A phenylalanine in one of the target's loops is the landmark of this site, with side chains from two nanobody loops gathered around it. The target is a RusA family crossover junction endodeoxyribonuclease from Clostridia, possibly just one domain of it, and the binder is a nanobody (VHH). Every structure and binding change described here is a computer model's prediction, not a laboratory observation.

Target sequence: MAKFKPSEPYKSGVRLITKWCFPRGKHQDGEYRTTKPDTDNLQKMLKDCMTALGFWSDDAFVASEICEKFWAEVSGIYIKVEML

Starting nanobody: QVQLQESGGGLVQAGGSLRLSCAASGGSSIFLTEAWFRQAPGKAREFAAGIATLTGKTDYEDSVKGRFTISRDNAKNTMYLQMNSLKPEDTAVYYCAAADEYFTGSPRPEGFYDYWGKGTQVTVSS

Backbone model:
């Protein structure tokens, strides 16, 4: 059985915070989007992309996720990565 | 704590080239947005070039477009600024800047960026 002694804190993981902002059309700016696409599909797609680009070796390091989707005047994806 | 450090500055004749590097040290960091700013003598610090690490999208201030190229090596966690066809007006202290946030490209206001290097001097002689 291998003895493990981790080097802290660089192995604590990350919190991934996203806001998916879709063009609002007739909806109010900042209104939550409650129609497809599903948040878990959006997050899987993003995490796969970030893993492929080398942001982390395995998306298992994403220990915390906060994902929201909105109708918005300015569309795009807001992303923040916090080291835990 | 994370620290940014620039390298590659120096003295070069007009028309010449320099390559600046920006590396992170002193801890773990994941930067989603990075930029180069520059401050000429007696002037405010201004945006020169930016890159969004997720998409690879770049943005350039008009006076450097076509002459400067920003790039990133994700494996080395290092950002570069290739500066070609240098002019005396490019003389400035060059700062790298980074943020752990992304939204629609690389924002130009310096208040967006939380991490800063100490700067490297670039002097272009005529």
């Amino acid at each position: 059985m291998a003895k493990f002694k981790p080097s802290e804190p660089y192995k604590s993981g990350v919190r991934l915070i996203t806001k998916w902002c879709f063009p609002r059309g007739k909806h109010q700016d900042g209104e939550y989007r409650t129609t497809k696409p599903d948040t878990d599909n959006l997050q899987k797609m993003l995490k796969d992309c970030m893993t492929a680009l080398g942001f982390w070796s395995d998306d298992a390091f994403v220990a915390s996720e906060i994902c929201e989707k909105f109708w918005a005047e300015v569309s795009g994806i807001y992303i923040k990565v916090e080291m835990l | 704590q994370v620290q940014l450090q620039e390298s590659g500055g120096g003295l070069v004749q007009a028309g010449g080239s320099l390559r600046l590097s920006c590396a992170a040290s002193g801890g773990s960091s994941i930067f989603l947005t990075e930029a180069w700013f520059r401050q000429a003598p007696g002037k405010a610090r201004e945006f020169a070039a930016g890159i969004a690490t997720l998409t690879g999208k770049t943005d350039y201030e008009d006076s450097v477009k076509g002459r400067f190229t920003i790039s990133r090596d994700n494996a080395k966690n290092t950002m570069y600024l290739q500066m070609n066809s240098l002019k005396p007006e490019d003389t400035a202290v060059y700062y790298c800047a980074a943020a752990d946030e992304y939204f629609t490209g690389s924002p130009r206001p310096e208040g967006f960026y939380d991490y800063w290097g100490k700067g490297t001097q670039v002097t272009v002689s005529s």

Numbering is sequential along each chain, with no antibody scheme. At the start, the binder's I30 and L32 in CDR1 and T53 and L54 in CDR2 surround that phenylalanine, the target's F55. CDR3 runs along a target strand, where binder D100 and Y102 form backbone hydrogen bonds with V81 and I79. Each variant carries mutations in the binder and is compared with the working design, the best one so far.

## Polar side chains at 54 and 102

What's the binding outcome of L54E+Y102Q?

A large predicted reduction, with no reliable pose for the complex. Binder L54 rests on target F55, and Y102 lies against target I79. Both mutations put polar groups beside nonpolar surfaces, which probably costs favorable contacts with water for little return. Their separate effects are unknown.

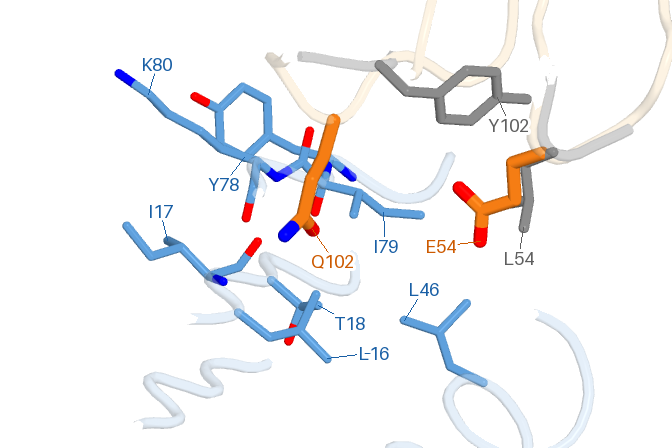
L54E+Y102Q overlaid on the earlier pose near target L46, Y78, I79 and K80, with old side chains gray, new ones orange and target residues blue. Only one of the repeated predictions is pictured each time, with dashes for its possible hydrogen bonds; the text counts only contacts that most of the models share.

## Aspartate at 102

If only variants that improve binding make the cut, does Y102D qualify?

It doesn't; predicted binding falls sharply, and the model cannot settle on a pose. Aspartate has the same backbone groups as tyrosine for bonding to target I79, so the side chain is the likely problem. A short, charged group is a poor partner for isoleucine.

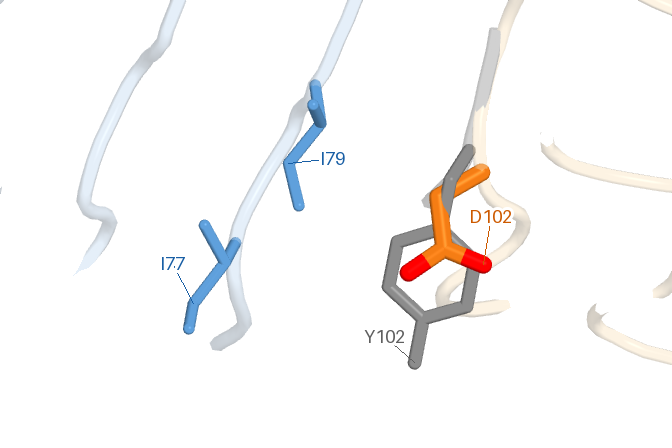
Y102D overlaid on the earlier pose beside target I77 and I79.

## Glycine at 54 and 103

How does L54G+F103G fare against the target compared with the working design?

It fares far worse in the prediction and has no dependable pose. Besides removing the leucine that meets target F55, it deletes the CDR3 ring that covers target V74, G76, I77 and Y78. Lost packing and more flexible loops could both contribute.

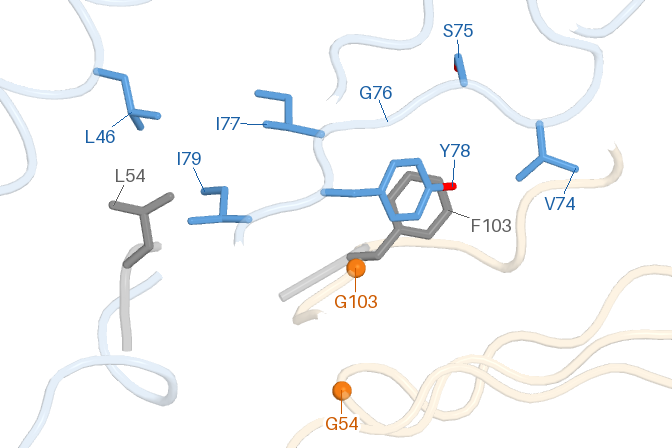
L54G+F103G with target L46, I79 and the stretch from V74 to Y78.

## Isoleucine at 54, asparagine at 100

After L54I+D100N, how well does this binder bind?

Better than before, the model predicts, and this becomes the working design. Binder I54 keeps a hydrophobic contact with target F55. N100 retains the backbone hydrogen bond to target V81 but no longer leans on K80. The contacts don't explain the gain, and neither mutation can claim it alone.

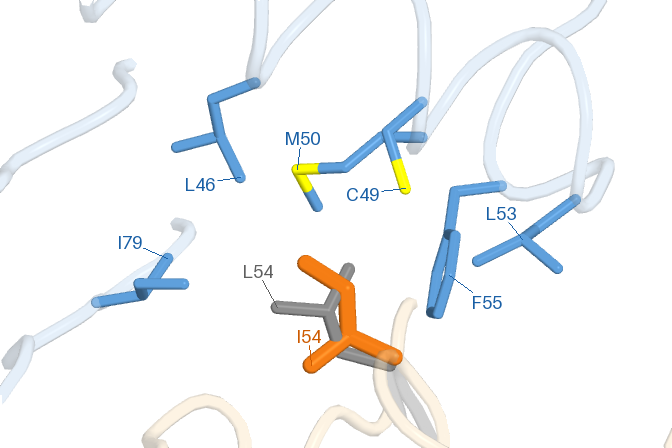
L54I among target M50, L53, F55 and I79.

## Tryptophan at 103

Rank F103W against the working design: which binds more strongly?

The variant appears stronger in the model, so W103 is carried forward. Like phenylalanine, it lies over target G76, I77 and Y78, but it touches S75 in place of V74. The indole may fit this stretch better, though so small a change in contacts leaves the reason uncertain.

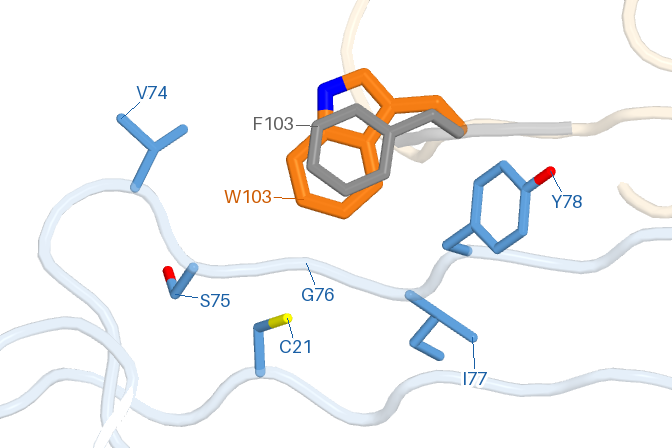
F103W beside target C21 and V74 through Y78.

## Tyrosine at 28, aspartate at 102

Can you tell me whether S28Y+Y102D improves or worsens binding?

It greatly worsens predicted binding, leaving no trustworthy pose. Binder S28, in CDR1, only grazes target M83. Y102D had the same effect alone, so a charge beside target I79 is probably explanation enough. All we learn of S28Y is that it offers no rescue.

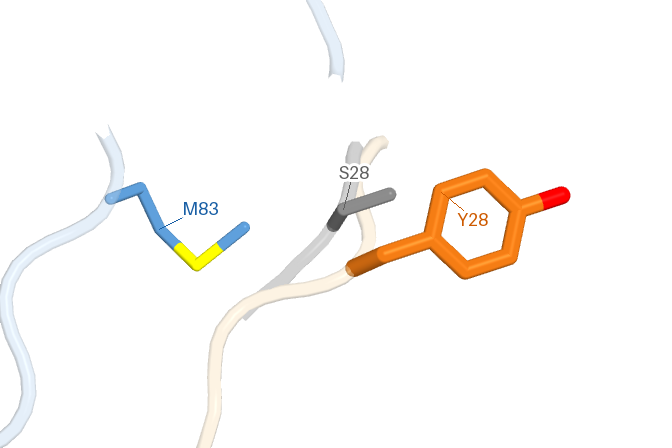
S28Y overlaid on the earlier pose near target M83.

## Valine at 54, phenylalanine at 102

What does I54V+Y102F do to binding?

It brings a predicted reduction. Binder V54 still meets target F55, and F102 keeps both its packing and its backbone bond with target I79. Binder T53 loses F55, while I30, W103 and T104 pick up target Y10, C21 and I77. The smaller valine or the missing hydroxyl may matter, but the contacts don't say which.

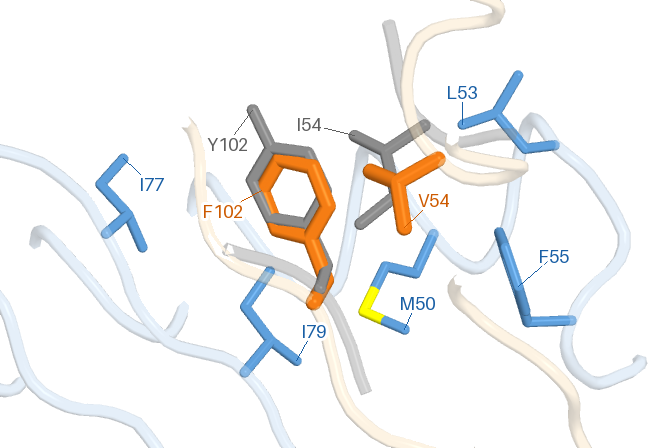
I54V+Y102F with target M50, L53, F55, I77 and I79.

## Smaller side chains at 101 and 102

Does E101S+Y102V qualify as an improvement?

It doesn't; predicted binding is about flat, and the working design stays. Binder S101 still touches target Y78 and K80 but lacks glutamate's hydrogen bond to Y78. V102 keeps both interactions with target I79, suggesting that a nonpolar side chain can serve without a ring. The pose shifts, and new contacts such as binder I54 with target M50 may offset the losses.

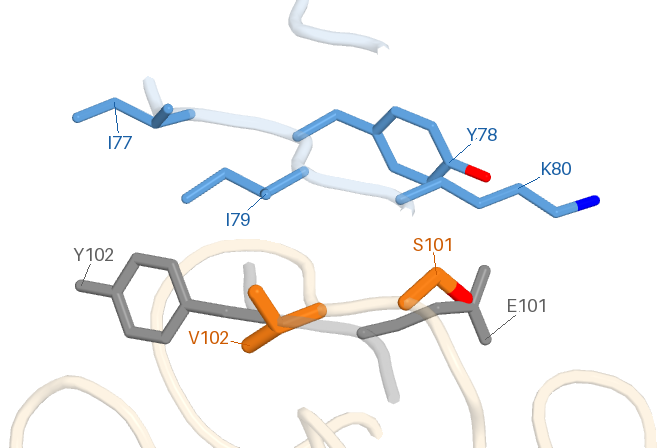
E101S+Y102V along target I77, Y78, I79 and K80.

## Serine at 100, phenylalanine at 103

How does N100S+W103F fare?

It is predicted to fare worse. Binder S100 keeps the backbone bond to target V81, while F103 goes back to touching target V74 instead of S75. Since F103W helped on its own, reversing it is the likelier cause.

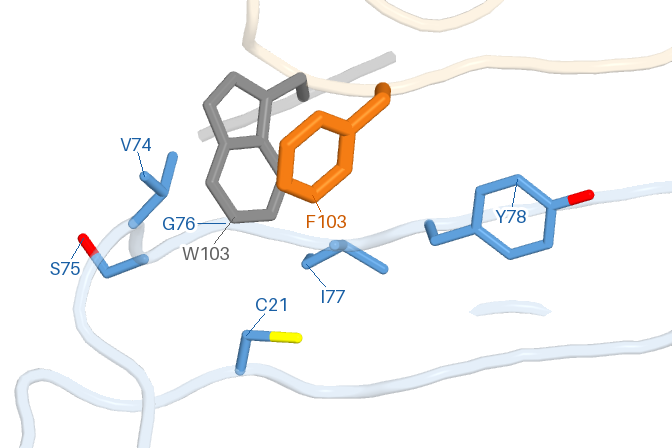
W103F beside target C21 and V74 through Y78.

## Lysine at 30, phenylalanine at 102

How well does the binder bind after I30K+Y102F?

Less well than before, according to the model. Binder I30 sits among target F55, W56, V81 and M83, whereas K30 reaches only G54 and F55, and the pose shifts. F102 keeps its hold on target I79. A charged lysine plausibly suits that hydrophobic cluster poorly, although Y102F may share the blame.

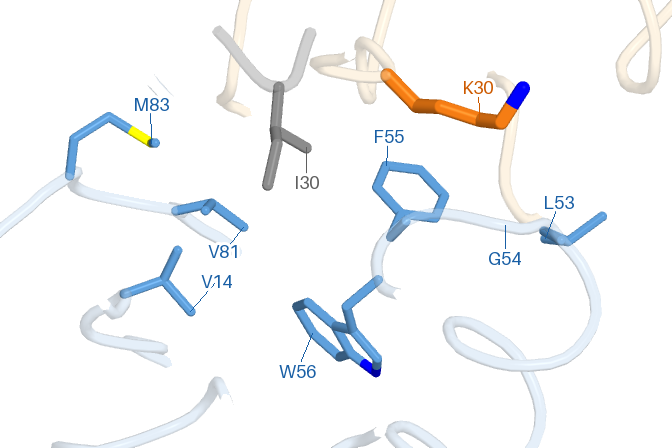
I30K near target G54, F55, W56, V81 and M83.

## Phenylalanine at 102 and 103

Which binds more strongly, Y102F+W103F or the working design?

The working design does, by prediction. Both new rings stay on the target strand, but the pose shifts, and binder T104 loses its contact with target G76 and its hydrogen bonds to the I77 backbone. The pair seems to loosen the neighboring strand pairing. Y102F has accompanied a drop each time, though never as a lone mutation.

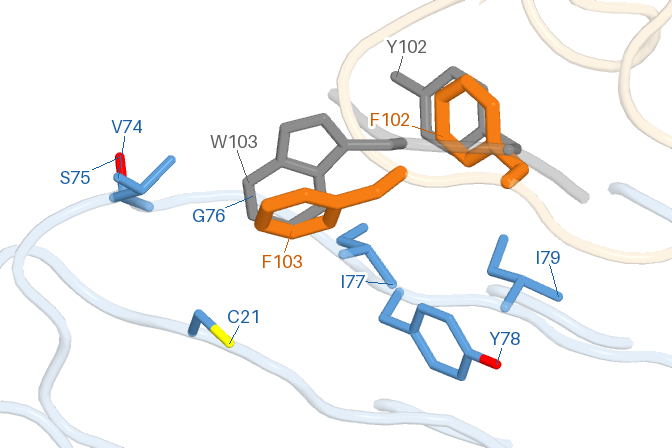
Y102F+W103F with target C21 and V74 through I79.

## Serine at 100

Does N100S improve or worsen binding?

Neither; it looks neutral in the model, and N100 is retained. The hydrogen bond to target V81 comes from the backbone, so serine supplies it as well as asparagine does. This also points to W103F as the costly half of N100S+W103F.

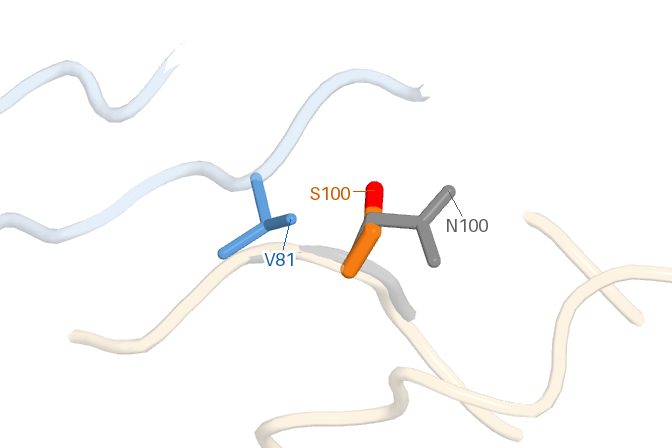
N100S beside target V81.

## Threonine at 54, glutamine at 100

What's the outcome for I54T+N100Q?

A reduction in predicted binding. Binder T54 still touches target F55, and Q100 still bonds to the backbone of target V81. Threonine brings a hydroxyl and less hydrocarbon to an aromatic partner, which may be the cost, but the longer glutamine cannot be ruled out.

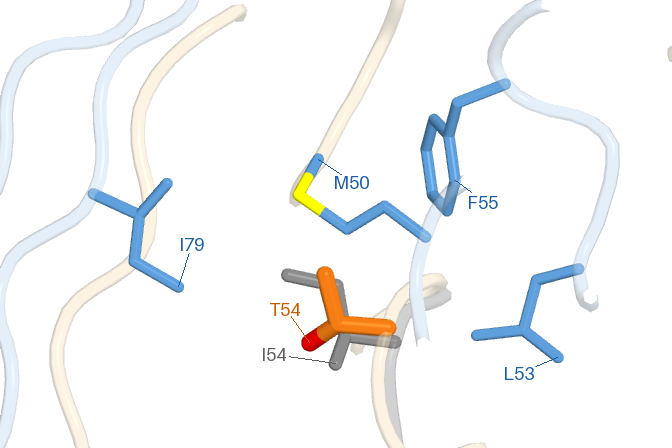
I54T among target M50, L53, F55 and I79.

## Tyrosine at 31, valine at 104

Would F31Y+T104V make the cut as a stronger binder?

It wouldn't; computed binding drops steeply. In CDR1, position 31 only brushes target F55 with either ring. In CDR3, V104 stays on target G76 but loses both of threonine's hydrogen bonds to the I77 backbone. Valine has threonine's shape without its hydroxyl, making it the main suspect, though it isn't tested alone. Binder I30 also loses target M83.

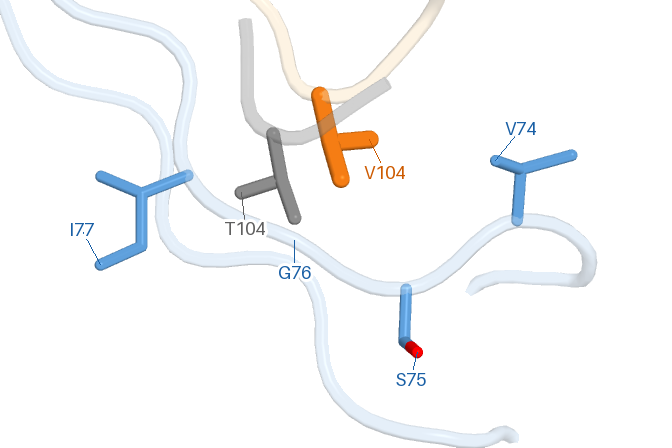
T104V beside target V74, S75, G76 and I77.

## Isoleucine at 32

How does L32I fare against the working design?

It fares worse in the model. Binder L32 bridges target F55, I79 and V81, linking the loop to the strand, while I32 touches only V81. The two side chains are isomers, so shape is the likely cause: isoleucine branches nearer the backbone and apparently cannot span the same space.

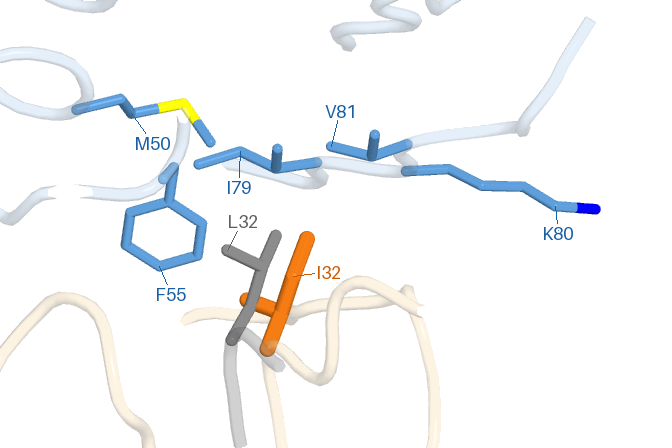
L32I among target M50, F55, I79, K80 and V81.

## Leucine at 103

After W103L, how well does this binder bind?

About as well as before, the model suggests, so W103 stays. Binder L103 keeps target Y78 but gives up S75, G76 and I77, while binder I54 gains target M50. That new contact may compensate. Size alone cannot explain this position, since leucine matches tryptophan where phenylalanine falls short.

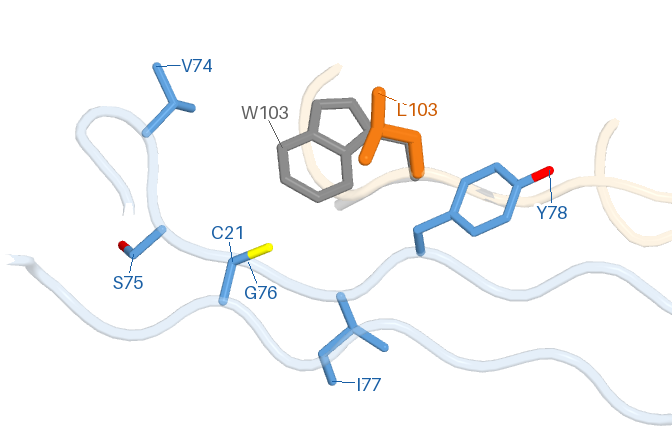
W103L beside target C21 and V74 through Y78.

## Tryptophan at 30 and 102

Rank I30W+Y102W against the working design: which is stronger?

The working design has the stronger predicted binding. Binder W30 keeps target F55 but trades W56, V81 and M83 for F4, P6 and P9. W102 holds on to target I79. The pose shifts, and binder L32 loses target V81. A new salt bridge from binder E101 to target K80 doesn't make up the difference. Tryptophan may be too bulky for isoleucine's niche, though the two mutations aren't separated.

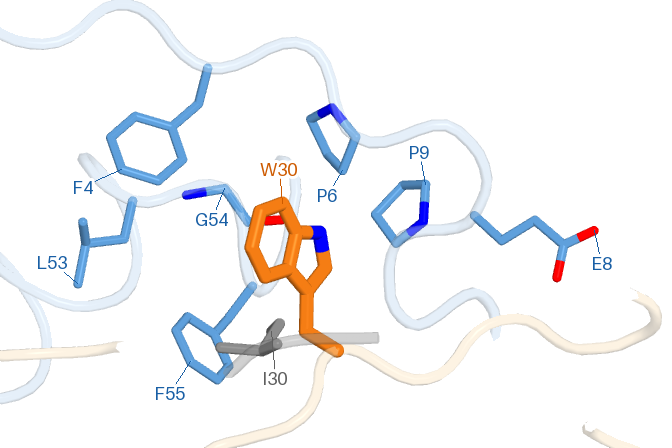
I30W near target F4, P6, P9 and F55.

## Leucine at 34 and 53

Can you tell me whether E34L+T53L improves or worsens binding?

It improves predicted binding and becomes the working design. Binder E34, in CDR1, has no steady target contact, but L34 rests against target F4, and binder A24 and F31 join it there. Binder L53 keeps threonine's contact with target F55, and I54 gains target M50. Both leucines offer nonpolar surface to a phenylalanine, so either or both could account for the gain.

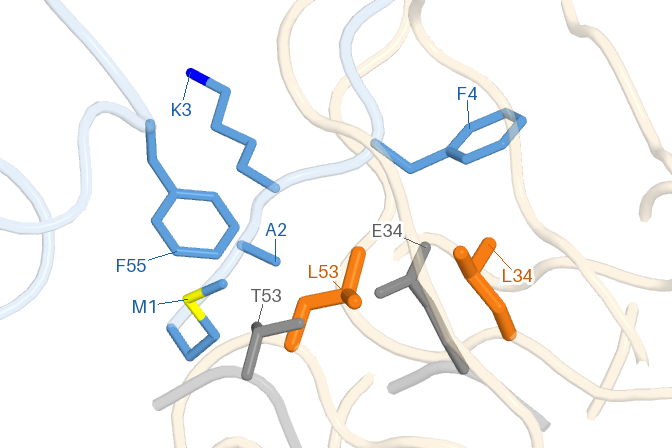
E34L+T53L with target M1 through F4 and F55.

## Tyrosine at 32, leucine at 101

What's the binding outcome of L32Y+E101L?

A large predicted reduction, and the model finds no convincing pose. Tyrosine may crowd the space that binder L32 fills among target F55, I79 and V81. Leucine at 101 cannot hydrogen-bond to target Y78, but serine also lacks that bond in a variant that holds level. Suspicion therefore leans toward L32Y, without proof.

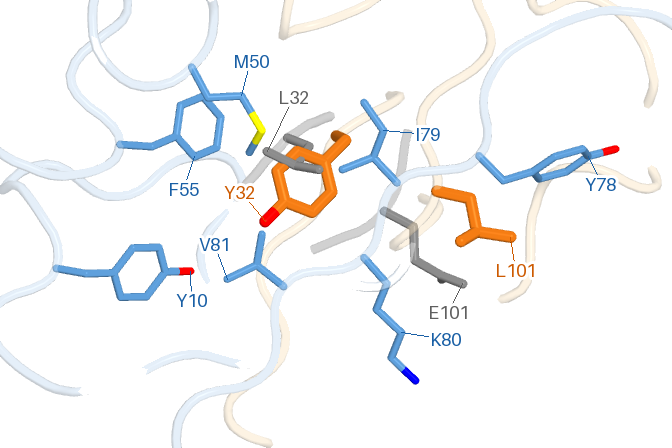
L32Y+E101L overlaid near target F55, Y78, I79, K80 and V81.

## The resulting design

The best design overall carries E34L+T53L+L54I+D100N+F103W. It is predicted to bind far better than the starting nanobody, and the model is confident in its interface.

Final sequence: QVQLQESGGGLVQAGGSLRLSCAASGGSSIFLTLAWFRQAPGKAREFAAGIALITGKTDYEDSVKGRFTISRDNAKNTMYLQMNSLKPEDTAVYYCAAANEYWTGSPRPEGFYDYWGKGTQVTVSS

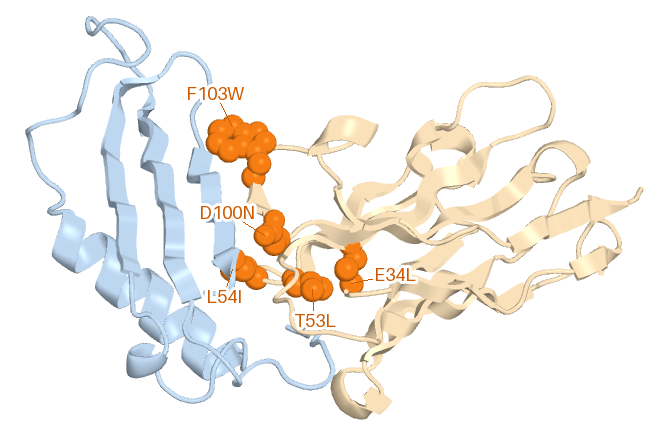
The whole final complex, with the target pale blue, the binder pale orange and the side chains that differ from the start as orange spheres.

## What this target wants

Around target F55, the predictions favor aliphatic side chains: binder I30, L32, L53 and I54. Shape appears to matter, since even isoleucine in place of L32 lowers predicted binding. Variants with lysine or tryptophan at 30, tyrosine at 32, or smaller or polar residues at 54 all fall behind, though each carries a second mutation. Target F4 offers a further hydrophobic patch, met by binder L34 and F31 and by framework residues A24 and M79.

Along the target strand, the predictions favor keeping the backbone pairing of binder 100, 102 and 104 with target V81, I79 and I77. Asparagine or serine serves at 100, and the hydrogen bond from E101 looks dispensable. Position 102 needs a side chain that can pack on target I79: tyrosine is the safest choice, valine is tolerated alongside E101S, and aspartate is the clearest thing to avoid. At 103, tryptophan or leucine is favored over phenylalanine, and glycine looks risky. At 104, the predictions favor keeping threonine, with its hydroxyl bonded to the target's backbone.